User: The target is methylated-DNA--protein-cysteine methyltransferase: MICFRNTRIGRIGIGVENGKVTSLYFENYDYDPKKVADSSMETPLHKNAFSQLDEYLAGNRKAFDLPLAPSGTEFMENVWAALLEIPYGKTACYQEVAVSVGSPKAVRAVGLANNRNPIPIFIPCHRVIGKNGKLVGFGGGLDLKQKLLDLERENAGFGQQKQF

The starting nanobody, numbered sequentially, is: DVQLVESGGGLVQPGGSLRLSCAASGDIFRIFDMGWYRQAPGKQRELVATIVSLGITDYADSVKGRFTISRDNAKNTVYLQMNSLRPEDTAVYYCNARVRRERFEPVDYWGQGTLVTVSS

A model of the two together, with the target as the first chain:
């Protein structure tokens, strides 16, 4: 079930299935929100996901605490899981991700999996960049990718503590 | 279940060095990240350094240039090389590992702590 809200980065859809977040869509997707009573059909998980997204976009959240269930091939899911290892305010190149998933020669396949990420932002595909620092692909466009990286860099701090 | 075993703490003079080790063992699919935290008497536990399996590191400003975190993925072991130690580095140092049993659901584990005392 997909619900849409207006956010600081435009109209965003969040999909939820079986109590887990499965997708995030940017404004440029061809969804007809008039057919869906978006706010009236929101589950508690939709409300929590939008709240955490808003906190992140305000620079007040550095990690998401959401149940995620992206769907793809085993290789793609391994890549998406590795993206979650990239810390807030940091980046990795495609080669580093390929090594991390045990397929060091599969750089192009990592790039495809990164581009096919069904839950951008919550799974931080925007934190993967080219070796030369160039931005390559992002579902919300390269301007948004740069804005997210800048947001994280400006708000990156050390000392966020884990609970014991 | 997963266990973290720390070693290498002790008493050292200011300007000295210590190397901490932490080995993770048990029912592990993948260790997402590992790190060192410290807690001085009367203070909150604070993050000192982290390292992910990708090799990306991060450090508290107070330890940058003096401490180096490293990781041996084959041994599930993290190290903290502490150089140029200061009295304010005195604390119990805790190892942390975020372990995945499923691809998208990590769980944090903590060691028992190892005391580092820097005495002038």

Advisor: All structures and outcomes here are computed, with each effect coming from a comparison of predicted interfaces rather than a measurement.

User: What does V52N/I56L/Y59V/N96W do?

Advisor: Predicted affinity is lower than for the starting design, which remains the parent sequence. In the parent, Val52 touches the target's Glu85, Ile56 lies against its Pro87 and Lys90, Tyr59 grazes its Phe158, and Asn96 hydrogen-bonds to its Lys162. Tryptophan may be too bulky to replace that last partner, but the variant has no reliable placement to inspect.

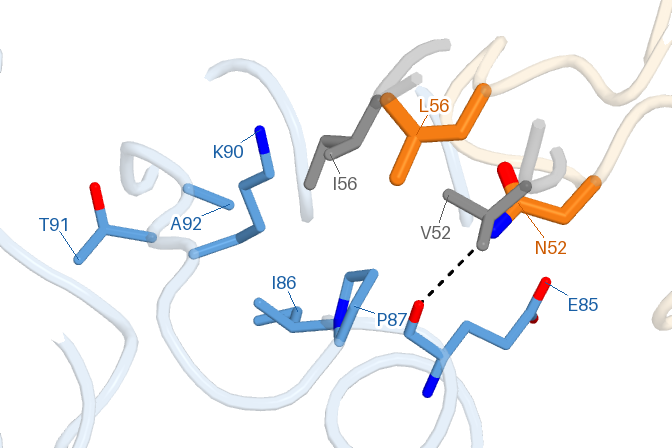
I56L and V52N near target Glu85, Pro87 and Lys90, with old side chains gray, new ones orange and target residues blue. In every panel, a dashed line is a polar contact in that particular model; a bond that most other predictions lack is treated as absent in the text.

User: And D33N/I56V/D58L/Y59L?

Advisor: This variant scores far below the parent, and its position on the target is uncertain. D33N removes the charge behind a salt bridge to the target's Lys162, a plausible cost. The binder's Ile56 also shortens, and its Asp58 and Tyr59 change beside target Phe158, so the blame cannot be assigned.

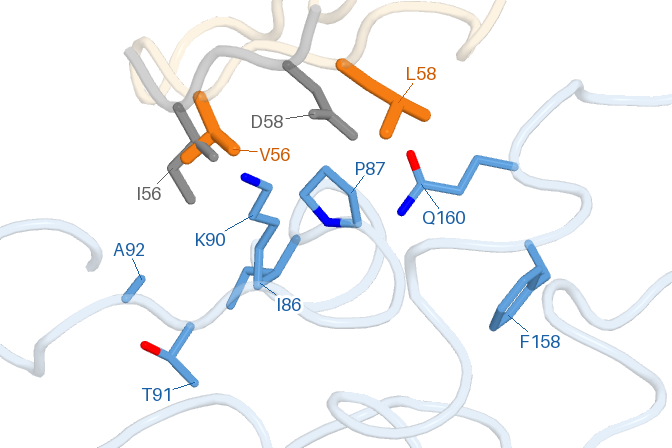
I56V and D58L near target Pro87, Lys90 and Phe158.

User: What about S53G/F104V?

Advisor: It underperforms badly in silico, with no dependable binding mode. Glycine lacks the hydroxyl that Ser53 offers the target's Glu85. In CDR3, Phe104 covers the target's Pro70, Glu77, Trp80, Ala81 and Leu84, a largely hydrophobic patch that valine is probably too small to fill.

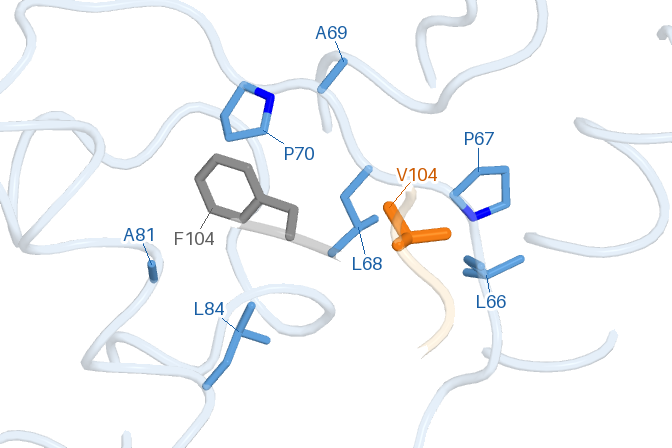
F104V, overlaid on the parent's pose, near target Pro70, Ala81 and Leu84.

User: How does S53G/L54N/D58A/F104E fare?

Advisor: By the model, it is much less likely to bind, and no clear arrangement emerges. The binder again loses its Ser53 hydroxyl, while Leu54, beside the target's Glu96 and Ser100, turns polar and Asp58 shrinks beside its Phe158. F104E would bring negative charge to the hydrophobic patch near target Glu77, which is probably unfavorable.

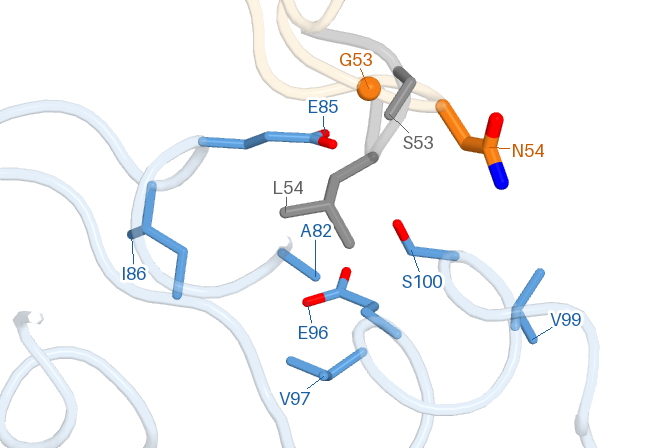
L54N and S53G, overlaid on the parent's pose, near target Glu85, Glu96 and Ser100.

User: What happens with F29S/V52T/E102G/P106L?

Advisor: Predicted affinity is much lower, and the complex is poorly defined. Of the replaced residues, only Val52 steadily touches the target, at Glu85, so contacts explain little. Losing Phe29 and Pro106 while adding a flexible glycine might reshape the binder's loops.

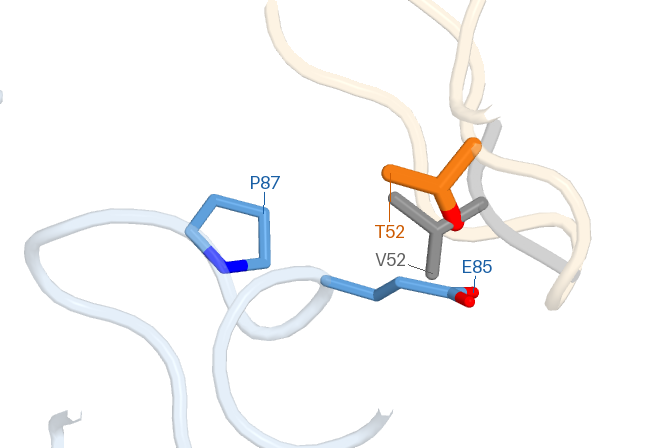
V52T near target Glu85 and Pro87.

User: And V52I/T57V?

Advisor: It is inferior by the score. Both CDR2 substitutions are modest: Val52 gains a carbon beside the target's Glu85, and Thr57, which only brushes its Lys90, loses a hydroxyl. Without a trustworthy model of the complex, the cause is unclear.

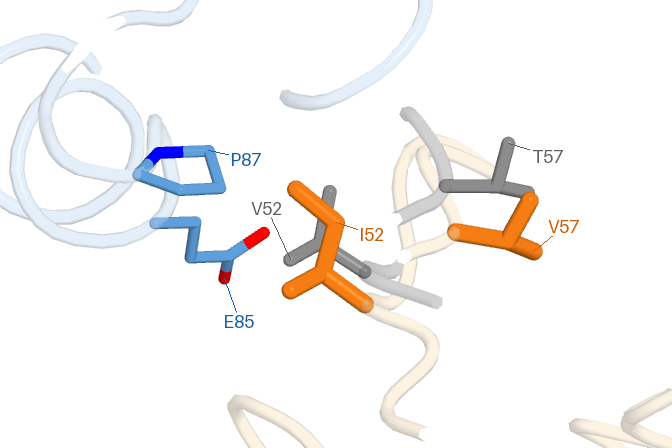
V52I and T57V near target Glu85 and Pro87.

User: What does D33N/S53R/R100F/E105T give?

Advisor: The variant scores below the parent and cannot be placed with certainty. It gives up the charges for two salt bridges, from Asp33 to target Lys162 and from Glu105 to target Lys20. It also replaces Ser53 and Arg100, which hydrogen-bond to the target's Glu85 and Ala81 backbone, respectively. Any of these could matter.

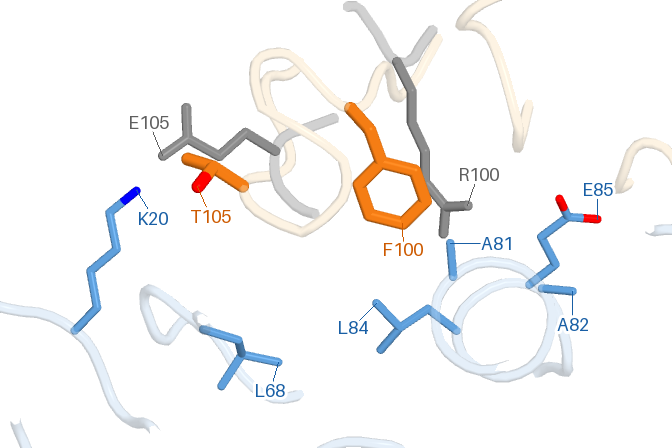
R100F and E105T near target Lys20, Ala81 and Glu85.

User: How about Y59P/F104Y?

Advisor: It is far inferior by the score, with no settled pose. The binder's Tyr59 hardly meets target Phe158, but proline could distort the CDR2 backbone. Tyrosine at 104 keeps the ring while adding a hydroxyl that may suit the target's hydrophobic patch poorly.

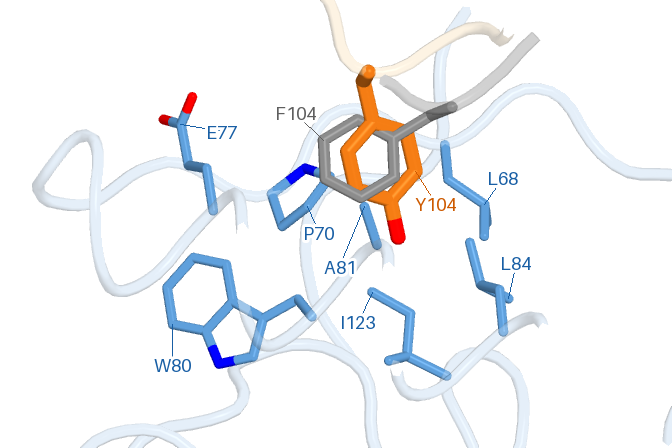
F104Y near target Leu68, Pro70, Trp80 and Leu84.

User: And R30T/F104Y?

Advisor: Predicted affinity is again much lower, and the geometry is unresolved. In CDR1, Arg30 forms a salt bridge with the target's Glu85 and hydrogen-bonds to the side chain and backbone of its Ser100. Short, neutral threonine is unlikely to do both, though F104Y may share the responsibility.

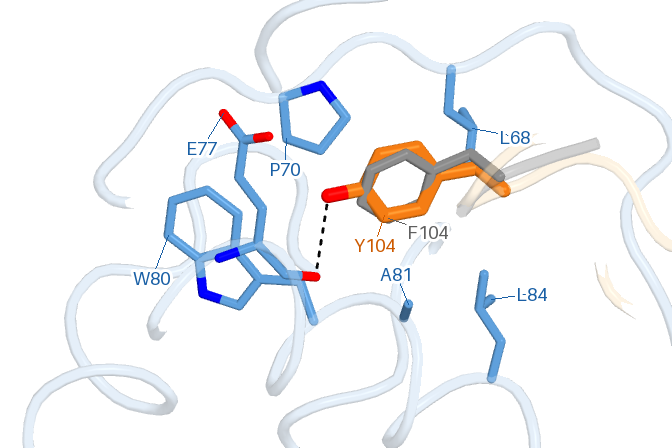
F104Y near target Pro70, Glu77, Trp80 and Ala81.

User: What does V52Y/R103K do?

Advisor: It scores above the parent and becomes the new parent sequence. Tyr52 rests against the target's Pro87, whereas valine touched its Glu85, and aromatic rings often pair well with proline. Lys103 keeps arginine's salt bridge to target Glu77 but loses the contacts with its Glu74 and Asn78. The binder's Arg30 also lies closer against target Glu85, while its Leu54 leaves target Ser100. Neither substitution can take sole credit.

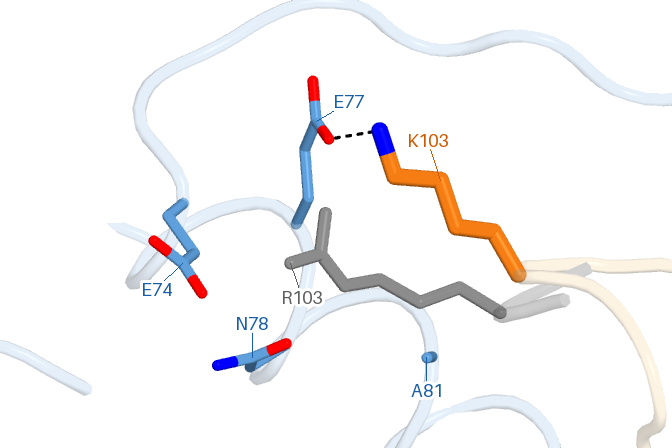
R103K near target Glu74, Glu77 and Asn78.

User: What about L54F/N96E?

Advisor: Predicted affinity is higher, so both substitutions are carried forward. Leu54 reached only the target's Glu96, but Phe54 nestles among its Glu85, Ile86, Ala92, Glu96, Val97 and Ser100, apparently filling that hollow better. The binder's own new Glu96 turns a hydrogen bond with target Lys162 into a salt bridge, while the binder's Asp108 loses its bridge to that lysine. The binder's Arg100 also gains one to target Glu85.

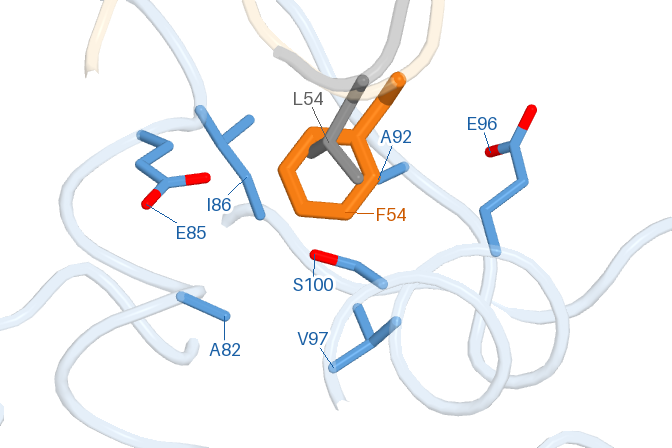
L54F near target Glu85, Ile86, Ala92, Glu96, Val97 and Ser100.

User: How does F54Y/F104Y compare?

Advisor: It scores far below the new parent. Both rings keep largely the same neighbors, and Tyr54 and Tyr104 add hydrogen bonds to the target backbone at Ala82 and Glu77, respectively. Contacts therefore do not explain the drop. Perhaps burying the hydroxyls costs more than those bonds repay.

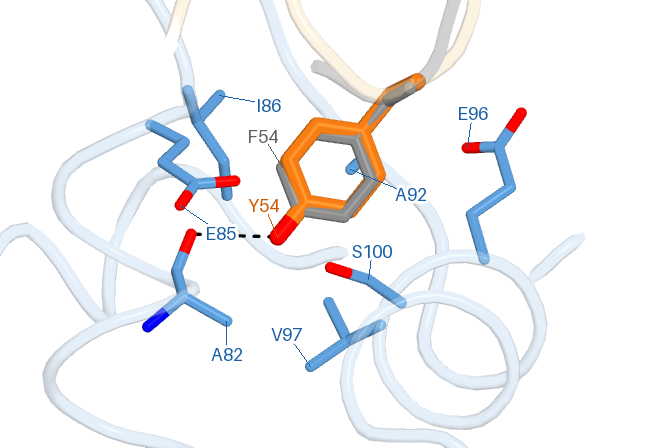
F54Y near target Ala82, Glu85, Ile86 and Val97.

User: And Y52M/K103V?

Advisor: The model finds it much less likely to bind and gives no firm placement. Methionine removes the ring lying against the target's Pro87. Valine cannot reproduce Lys103's salt bridge to target Glu77, or the hydrogen bond to target Asn78 that the lysine makes in the current parent.

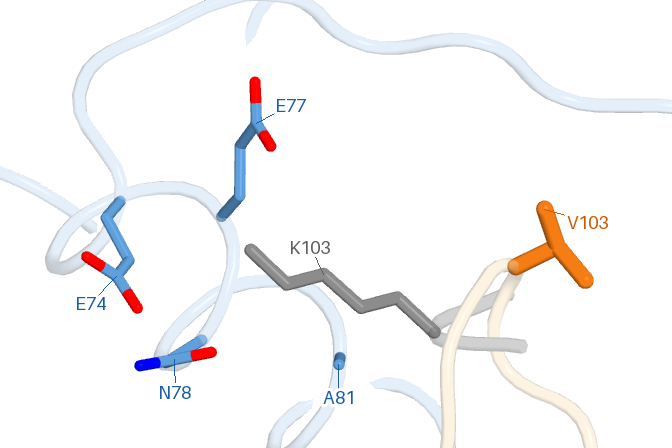
K103V near target Glu74, Glu77 and Asn78.

User: What happens with S53R/F54I/I56L/K103S?

Advisor: It underperforms heavily in silico, and the new contacts cannot be trusted. Arginine may crowd the spot where Ser53 meets target Glu85, isoleucine probably fills less of Phe54's hollow, and leucine changes the shape facing target Pro87 and Lys90. Serine at 103 also forfeits the charge paired with target Glu77.

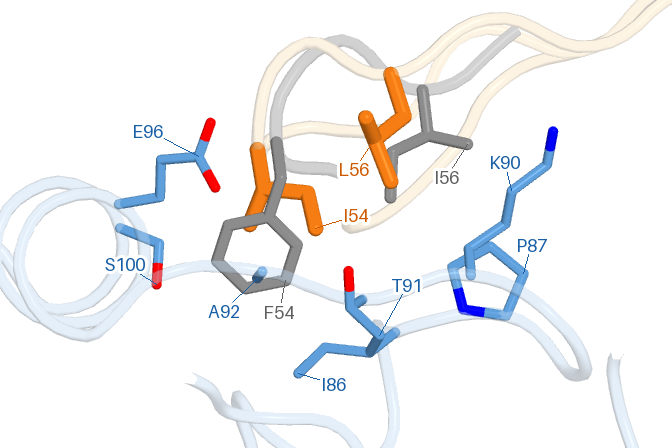
F54I and I56L near target Ile86, Pro87, Lys90 and Ala92.

User: What does F32I/Y59T/R98K/R100S give?

Advisor: This variant outperforms the parent in silico and replaces it. Ile32 keeps phenylalanine's contacts with the target's Leu84 and Glu85, and Thr59 still only skims its Phe158. Arg98 sat near target Lys162, whereas Lys98 makes no steady contact, possibly easing repulsion between positive charges.

Ser100 gives up arginine's contacts with target Ala81 and Glu85, but the binder's Arg30 now spreads over target Ala81 and Ala82. The binder's Asp58 gains a hydrogen bond to the backbone of target Gly159, while its Phe104 leaves target Leu84. The gain belongs to the set as a whole.

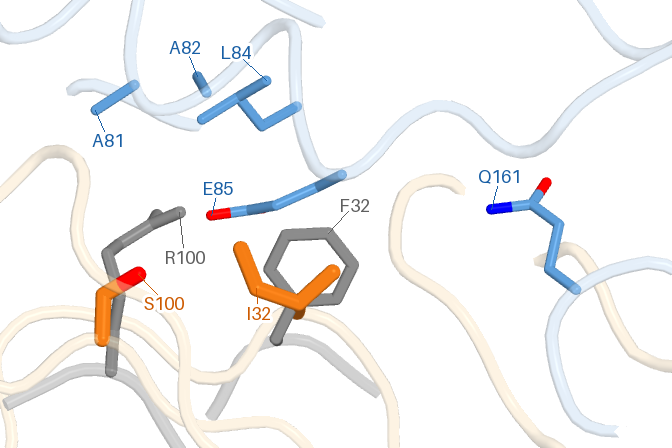
F32I and R100S near target Ala81, Ala82, Leu84 and Glu85.

User: And T59G/K103Y?

Advisor: Predicted affinity is much lower, with no convincing pose, so the parent stays. Thr59 contributes little contact, though glycine could loosen CDR2. Tyrosine cannot replace Lys103's salt bridge to target Glu77. Every variant with a neutral residue at 103 fares poorly, but each has other substitutions too.

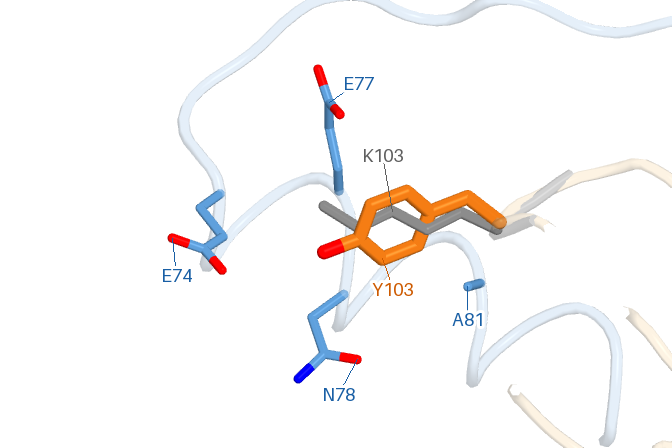
K103Y near target Glu74, Glu77 and Asn78.

User: Which design is best overall?

Advisor: The one combining F32I/V52Y/L54F/Y59T/N96E/R98K/R100S/R103K scores far above the start and has a confidently predicted interface. Its sequence is: DVQLVESGGGLVQPGGSLRLSCAASGDIFRIIDMGWYRQAPGKQRELVATIYSFGITDTADSVKGRFTISRDNAKNTVYLQMNSLRPEDTAVYYCEAKVSREKFEPVDYWGQGTLVTVSS

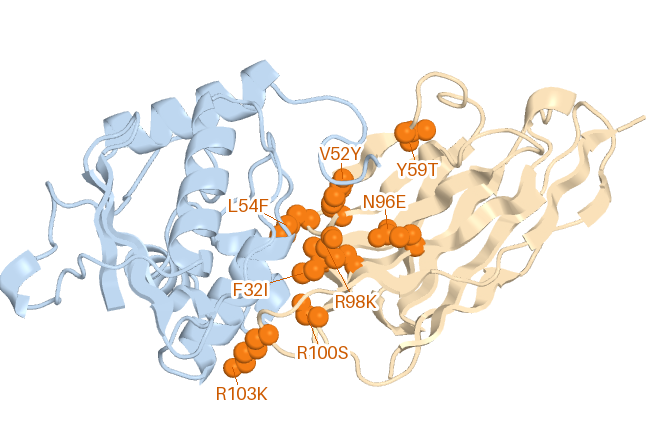
The final complex, with the target pale blue, the binder pale orange and side chains that differ from the start as orange spheres.

User: What does this target want from a binder?

Advisor: The predictions favor aromatic rings at three binder positions: Phe54 in the hollow by target Ile86, Ala92 and Val97, Phe104 against target Leu68, Pro70, Trp80 and Ala81, and Tyr52 on target Pro87. The binder's Ile32 and Ile56 add nonpolar contact, and its framework residues Tyr37, Arg45 and Leu47 meet the target's Phe158, Lys162 and Phe164.

They also favor complementary polar groups. On the binder, Arg30 and the small hydroxyl-bearing Ser53 engage target Glu85, Lys103 pairs with target Glu77, Asp33 and Glu96 with target Lys162, and Glu105 with target Lys20.

The predictions argue against tyrosine, valine or glutamate at binder position 104, neutral residues at 30, 33 or 103, and replacing the rings at 52 and 54. Positive charge near target Lys162 may also be worth avoiding. Since every variant combines substitutions, these preferences are inferences.